Mutating a minibinder against a MobA-like NTP transferase domain-containing protein from Gammaproteobacteria

Target sequence: MNNTGVIILAAGRGERFGSDKREALIGDTPMLLHTVQQYAPLATPILVVASPTLSAGLRQQVQQWAEVIVLPERAHPDQAAGMGDSLALGVQQAHSNGWDAALIALGDMPWVRHGTLNQINRALQTNRAVVPVFNGRWGHPVGFQRDHFAAFESLQGERGGRAILTGIAPREIPVTDPGVILDVDTPDQLNLHH

Starting binder sequence: MEENLTPEEYKKEIEKVLKEMKKLLEEAKKTPVPEDYVLDIEDIIERYENLLGDPKRLKVYLIAAKQNLEDFKKEYEEYKKKQ

Folding the sequences together gives this model.
Amino acid sequence: MNNTGVIILAAGRGERFGSDKREALIGDTPMLLHTVQQYAPLATPILVVASPTLSAGLRQQVQQWAEVIVLPERAHPDQAAGMGDSLALGVQQAHSNGWDAALIALGDMPWVRHGTLNQINRALQTNRAVVPVFNGRWGHPVGFQRDHFAAFESLQGERGGRAILTGIAPREIPVTDPGVILDVDTPDQLNLHH
Amino acid sequence: MEENLTPEEYKKEIEKVLKEMKKLLEEAKKTPVPEDYVLDIEDIIERYENLLGDPKRLKVYLIAAKQNLEDFKKEYEEYKKKQ
Repeated sequence: MNNTGVIILAAGRGERFGSDKREALIGDTPMLLHTVQQYAPLATPILVVASPTLSAGLRQQVQQWAEVIVLPERAHPDQAAGMGDSLALGVQQAHSNGWDAALIALGDMPWVRHGTLNQINRALQTNRAVVPVFNGRWGHPVGFQRDHFAAFESLQGERGGRAILTGIAPREIPVTDPGVILDVDTPDQLNLHH
Repeated sequence: MEENLTPEEYKKEIEKVLKEMKKLLEEAKKTPVPEDYVLDIEDIIERYENLLGDPKRLKVYLIAAKQNLEDFKKEYEEYKKKQ
């Protein structure tokens, strides 16, 4: 199965971060760009789902690596573009693109190691849905094959795909990589891993 | 730096990186490495070979392929130290 792609959810700015965390630097690289580059070695198409608040400069940098789609503007462009809206738009585009499977990644989780990504993607080739598990916790990226896309395309609002994922009982993939559960929520976390 | 290579030049550079991966793959098959390590190199080579048929982002594919090769080499050296 070679038509897997990665959807990176990046519509949120980070309410607790104090600034747009997508712009915050890991070394010399904006965090969102760092995350996109972390997924590029999978050698699969990458689709970034952003809000209209994504700066033009960062969007241009990301577009060199990935297709960028932007949620429609709304009266409340903040959390109104909740995880469900972002995921639904990304999966709709993946379906339109003819992908056989999708990995769902978060733009604020830059620390997933390349070997872990290969392991998860390999498992997705023989399982309809997969989720990495570290220390008993479900992590990211999660993955599912195209026969599950319709369920995710109907998501709305702030609720993500967790209920759907739980209902389809994904194959749990034990990993030793803490990066699957590590997001960046505060500036201190920008220097955790390489 | 090669920021303005032609698509054919990028493709040729990617093919050079894949040739190095294939050489590493053959060495790894003769070494007690985890089976998943060999499978990952095989999968990655196949994916890049498929991507060469779609030339839209050859520059970034080259950057990513070089990173794959570097990562595979580092892992290989670690497995050799554990023998």

All structures were computer models, and every effect on binding was predicted from them rather than measured.

The first mutant carried P55K, in the binder loop between helices 2 and 3. It was predicted to be a far better binder than the starting design. Neither proline nor lysine held a steady contact with the target, although binder E46 now packed against target M1. Removing the rigid proline may have let the loop settle differently, but the contacts at position 55 did not explain the gain. P55K was kept.

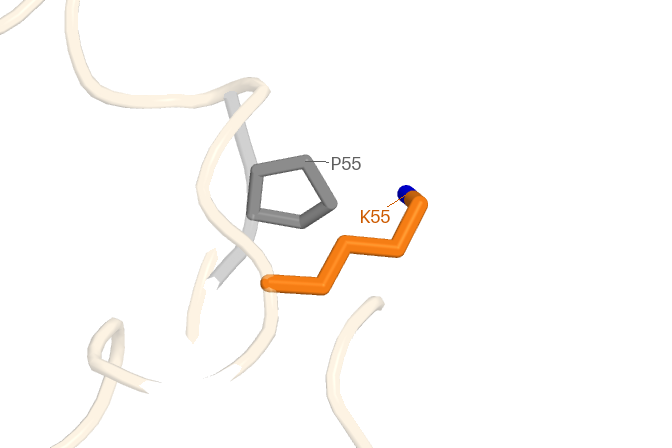
Binder P55K, with no target residue near enough to draw; close-ups show old side chains in gray, new ones in orange and target residues in blue. The close-ups each come from a single predicted structure, whose polar contacts are dashed; some don't hold up in repeat predictions, and the text doesn't count them.

With R57K, in the same loop, estimated affinity was far lower than that of the best design so far. The arginine had hydrogen-bonded to the backbone of target Q63 and A66 and packed against W65 and A66. Lysine only grazed target Q64, W65 and A66, while binder A64 picked up target P41. In this background, the shorter side chain apparently kept the charge without finding a secure seat. The mutation was dropped.

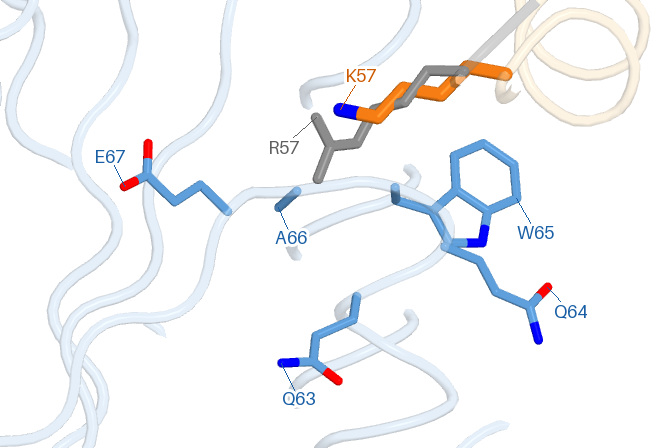
Binder R57K beside target Q63, Q64, W65, A66 and E67.

The next mutant combined D36S and D43A in helix 2 with A64F in helix 3. Predicted binding fell sharply, and the binder could not be placed reliably. D36 had formed a salt bridge with target R122, D43 had brushed target Q125, and A64 had rested against target A40. A phenyl ring may have been too bulky where a methyl group had fitted, but its effect could not be separated from the loss of the acids. None was kept.

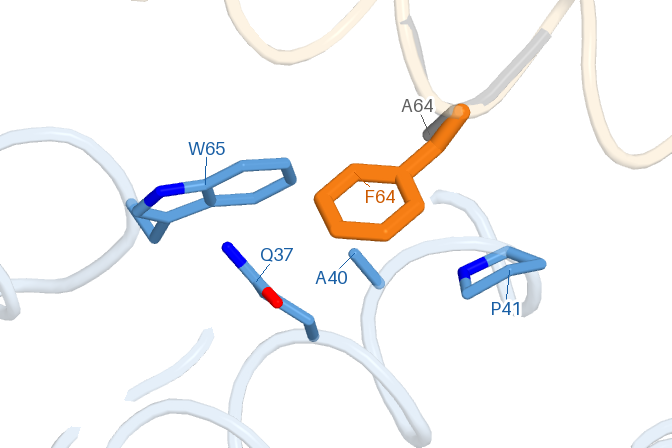
Binder A64F, overlaid on the earlier pose, near target Q37, A40, P41 and W65.

Together, D36F, D40E and R57M were predicted to leave a much poorer binder, and were discarded. Both helix 2 aspartates had paired with target R122, and D40 had also packed against target N118. Methionine lacked the side-chain donors with which R57 had bonded to the target backbone. With no trustworthy model of the complex, the responsible mutation remained unknown.

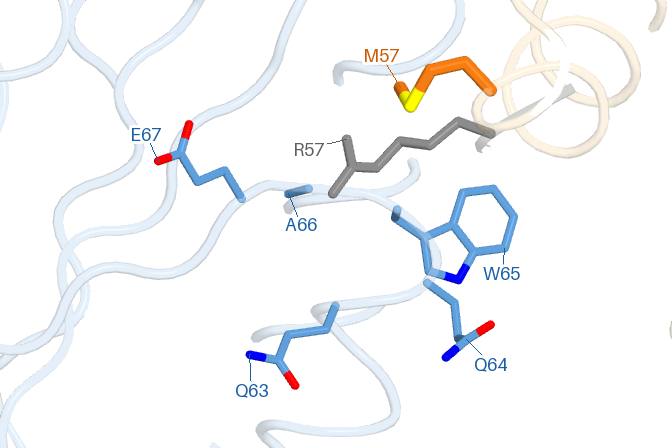
Binder R57M with target residues Q63 to E67.

For Y48R in helix 2, combined with Y61H and I63V in helix 3, estimated affinity was higher than that of the best design so far. Like the tyrosine, R48 packed against target A43, but it also hydrogen-bonded to the backbone of target A40. Position 61 made no lasting contact before or after, and V63 lay against target W65 as isoleucine had. Binder D43 gained a salt bridge to target R122, while binder D36 stopped packing there. The new hydrogen bond was a plausible cause, though this mutant did not isolate it. All three mutations were carried forward.

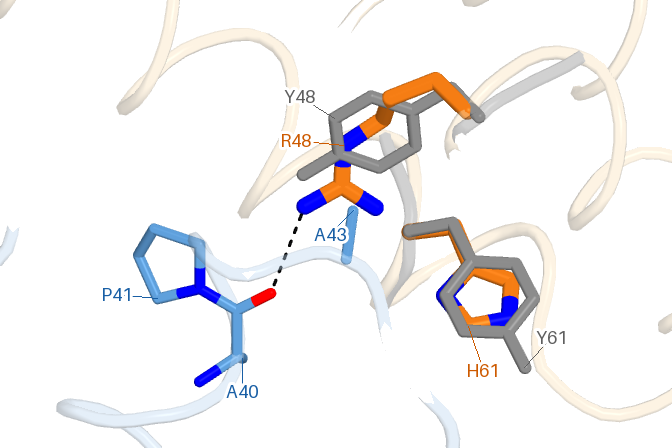
Binder Y48R and Y61H, with target A40, P41 and A43.

With D40N, E46K and R48Y in helix 2, predicted binding dropped steeply. N40 still packed against target N118, but its salt bridge to R122 became a hydrogen bond. K46 scarcely reached target M1, and Y48 kept target A43 while losing the bond to A40. Binder D43 also lost its salt bridge, and binder R47 its hydrogen bond to the backbone of target L42. Polar contacts had loosened along the helix, and no single mutation could be blamed. The set was dropped.

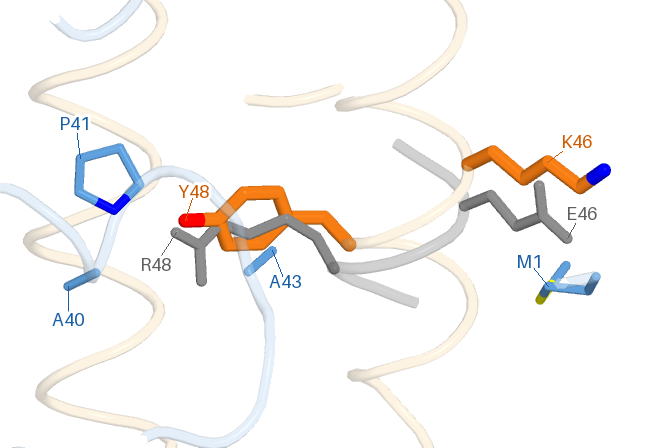
Binder R48Y and E46K near target M1, A40, P41 and A43.

A mutant with R48K, R57Y and A64Q was predicted to be a far poorer binder and was set aside. It gave no dependable pose. The mutations replaced the arginines that had bonded to the target backbone at A40 and at Q63 and A66, and enlarged the alanine lying against target A40. Lost hydrogen bonds, crowding or both could have been responsible.

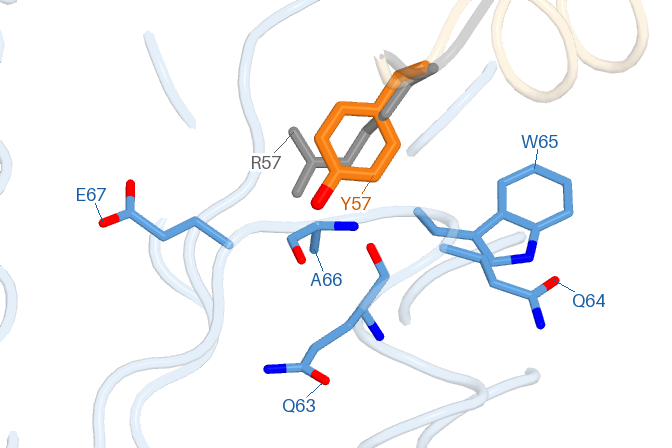
Binder R57Y, superposed on the earlier pose, beside target Q63 to E67.

For R47L alone, in helix 2, estimated affinity was far below that of the best design so far. R47 had hydrogen-bonded to the backbone of target L42 and packed against A43, whereas the leucine mutant could not be positioned with confidence. Leucine offers packing but no side-chain donor, so this part of the target seemed to need a long, polar residue. R47 was retained.

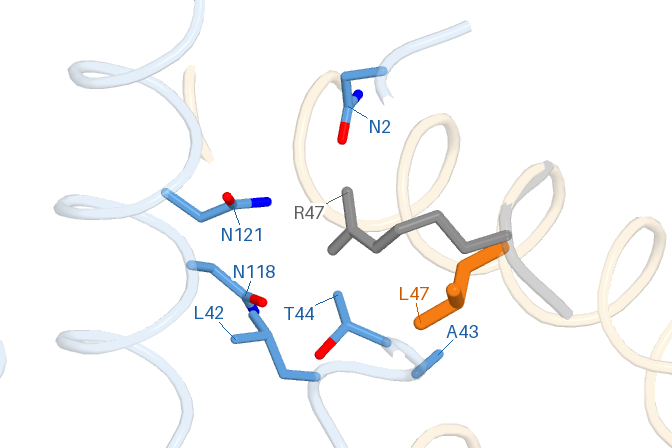
Binder R47L, overlaid on the earlier pose, with target residues including L42, A43 and T44.

With R48Y on its own, predicted binding fell a long way. Tyrosine still packed against target A43, but the hydrogen bond to the A40 backbone was gone. Binder R47 also stopped packing against target A43, and binder V60 against target Q64. This reversion isolated position 48 and suggested that its arginine had contributed to the earlier three-mutation gain, perhaps by steadying neighboring contacts. R48 stayed.

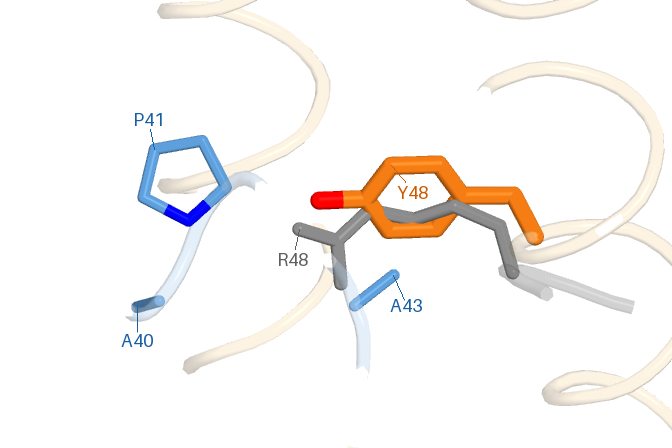
Binder R48Y beside target A40, P41 and A43.

The combination of D40Y, R47Y and R48L was predicted to make a much weaker binder. No reliable pose emerged. It removed the aspartate facing target N118 and R122, along with the arginines bonded to the backbone of target L42 and A40. The result agreed with the single mutants at positions 47 and 48 but said little about tyrosine at 40. None was kept.

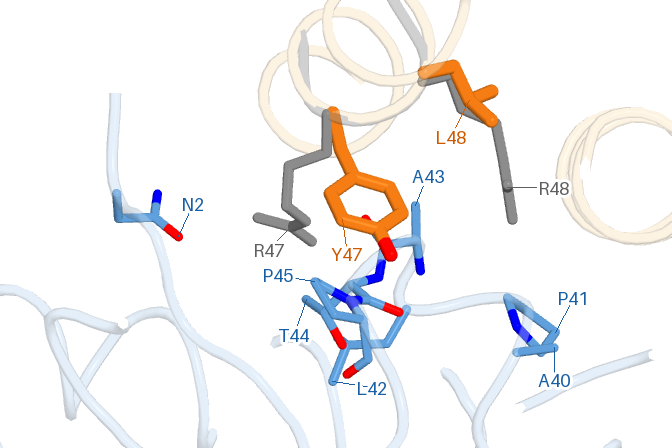
Binder R47Y and R48L, superposed on the earlier pose, near target N2 and A40 to P45.

The D40I mutant had a higher estimated affinity than the best design so far. Aspartate had packed against target N118 and formed a salt bridge with R122, and isoleucine kept only the packing. That salt bridge was apparently dispensable, perhaps because binder D43 already paired with R122. A nonpolar side chain may also have been easier to bury against N118 than a charged one, which must shed water. D40I was carried forward.

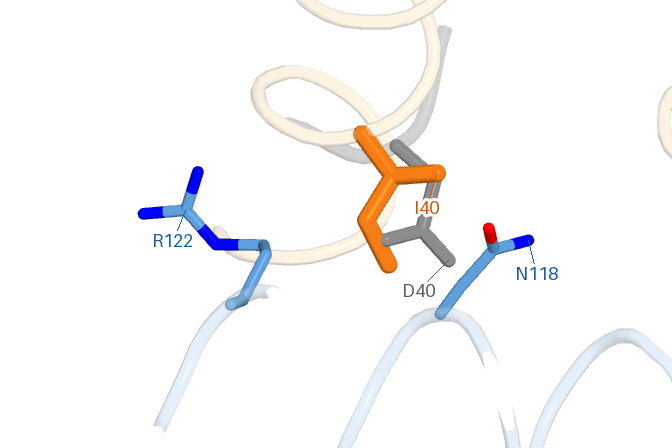
Binder D40I with target N118 and R122.

With R48Y introduced into this new background, predicted binding dropped sharply. As before, tyrosine kept the packing against target A43 and lost the hydrogen bond to A40. This time binder Q67, in helix 3, also lost its packing against target P41 and H114. The wider losses varied but the missing backbone bond recurred, making it the likeliest explanation. The mutation was dropped.

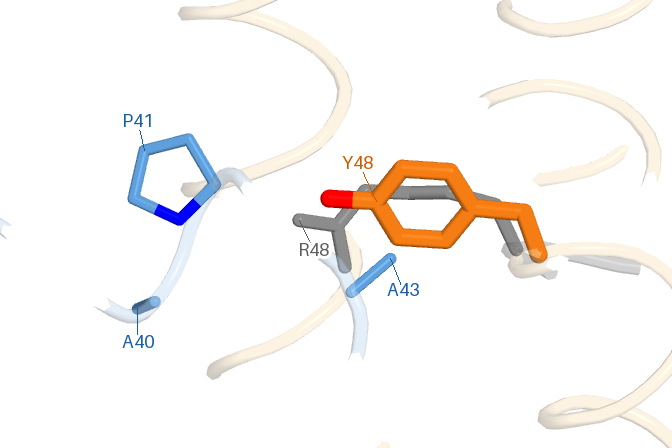
Binder R48Y in the I40 background, with target A40, P41 and A43.

Combining L39I, R48Y and N68D was predicted to leave a far poorer binder, and its placement was uncertain. L39 had packed against target R122, and N68, in helix 3, had packed against target P41 and hydrogen-bonded to its backbone. Aspartate lacks the amide donor for that bond. However, R48Y alone had already caused a large predicted loss, so the other mutations could not be judged. None was kept.

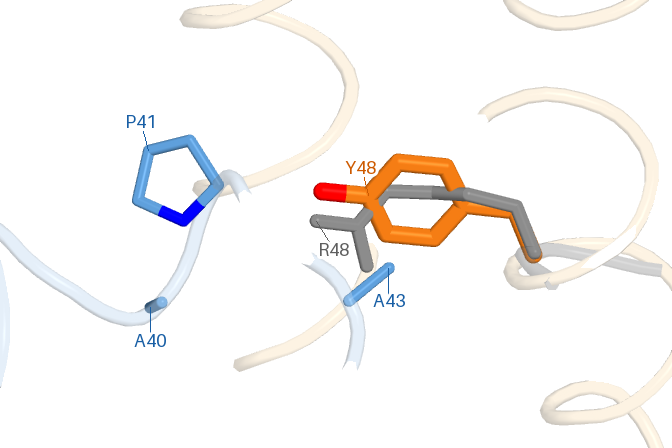
Binder R48Y, overlaid on the earlier pose, near target A40, P41 and A43.

For N68E alone, estimated affinity was much lower than that of the best design so far, and no convincing complex was modelled. The backbone of target P41 offers a carbonyl oxygen, to which asparagine can donate a hydrogen bond. Glutamate probably brought a negative charge and extra length to a spot suited to a compact donor. N68 was retained.

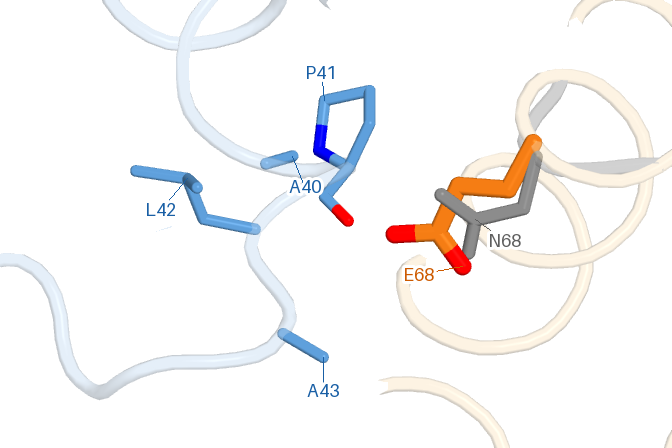
Binder N68E, superposed on the earlier pose, with target A40, P41, L42 and A43.

With R57E, V60A and N68I together, predicted binding fell steeply and the pose was unresolved. By now, R57 had been bonding to the backbone of target Q63, Q64 and A66 and forming a salt bridge with E67, which glutamate would be expected to repel. V60A trimmed a side chain lying against target Q64 and W65, and N68I removed the donor to target P41. Any of these could have contributed, and all were discarded.

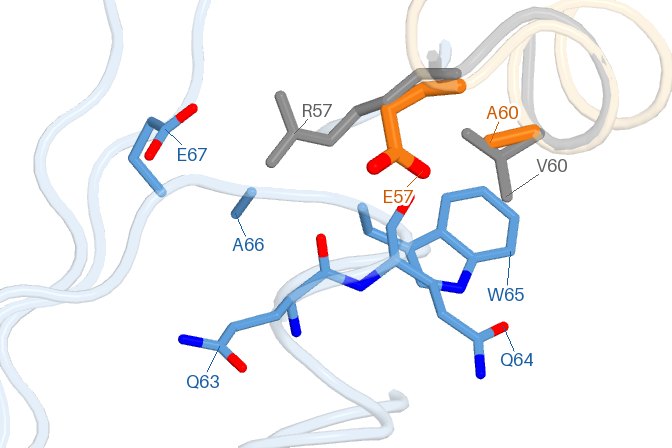
Binder R57E and V60A, overlaid on the earlier pose, beside target Q63 to E67.

A mutant carrying L39H, R57H and V63D was predicted to be a poorer binder. H39 packed against target R122 as leucine had. H57 packed only against target Q64, without the arginine's backbone bonds or salt bridge. D63 lost the valine's contact with target W65, and binder E46 left target M1. The losses around W65 offered a likely explanation, though the mutations were not separated. They were not kept.

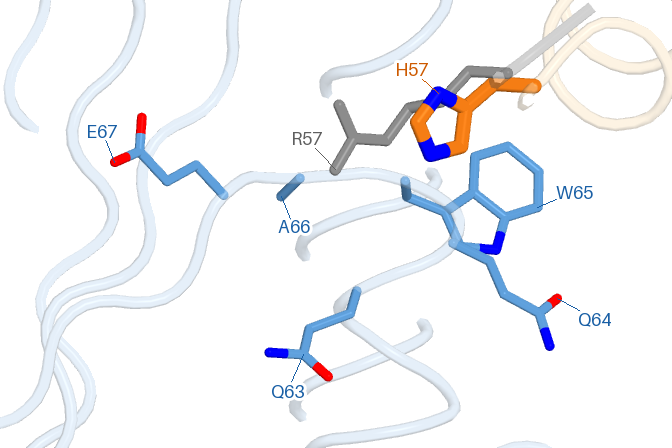
Binder R57H with target Q63, Q64, W65, A66 and E67.

When R57K was tried again, estimated affinity was close to that of the best design so far. Lysine packed against target W65 and A66 but made neither the backbone hydrogen bonds nor the salt bridge to E67. Those bonds therefore seemed dispensable here, although the same mutation had been costly earlier. Firmer packing by the lysine, or support from the intervening mutations, may have made the difference. With no gain, R57 stayed.

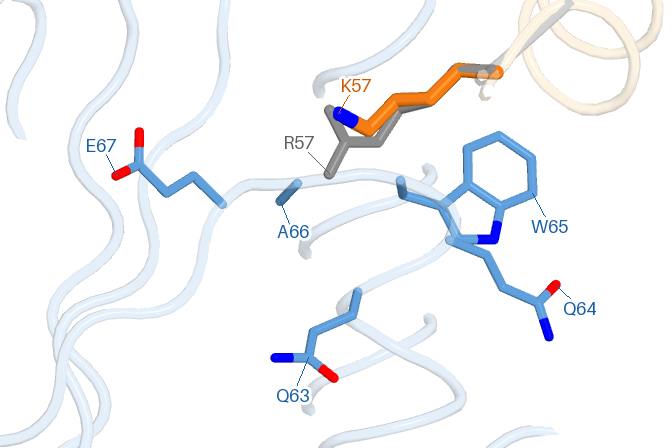
Binder R57K in the I40 background, beside target Q63 to E67.

The best design overall carried D40I, Y48R, P55K, Y61H and I63V. It had a confidently modelled interface and was predicted to bind far better than the starting design.

Final binder sequence: MEENLTPEEYKKEIEKVLKEMKKLLEEAKKTPVPEDYVLIIEDIIERRENLLGDKKRLKVHLVAAKQNLEDFKKEYEEYKKKQ

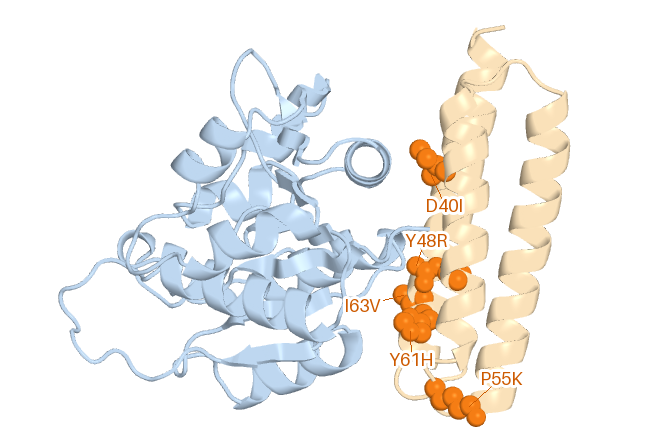
The final complex, with the target in pale blue, the binder in pale orange and side chains that differ from the start as orange spheres.

The predictions favored a binder that donated hydrogen bonds to the exposed backbone of target A40, P41 and L42. Binder R48, N68 and R47 supplied them, and a single mutation at any of these positions caused a large predicted loss. The preference was for arginine at 47 and 48 and a short amide at 68, with leucine at 47, tyrosine at 48 and glutamate at 68 to be avoided. Binder I44, L51 and A64 packed around this stretch, and Q67 and D71 met target H114. Larger residues at 64 fared poorly, though only in combinations.

Around target W65, the models favored nonpolar packing from binder V60 and V63 and a long, positive side chain at 57, with binder K56 and R57 pairing with target E67. Arginine was the safer choice at 57, since lysine matched it in only one background. Near target N118 and R122, isoleucine was preferred to aspartate at binder position 40, with L39 packing against R122 and D43 supplying the salt bridge. Lysine was also favored over proline at binder position 55, despite making no steady contact with the target.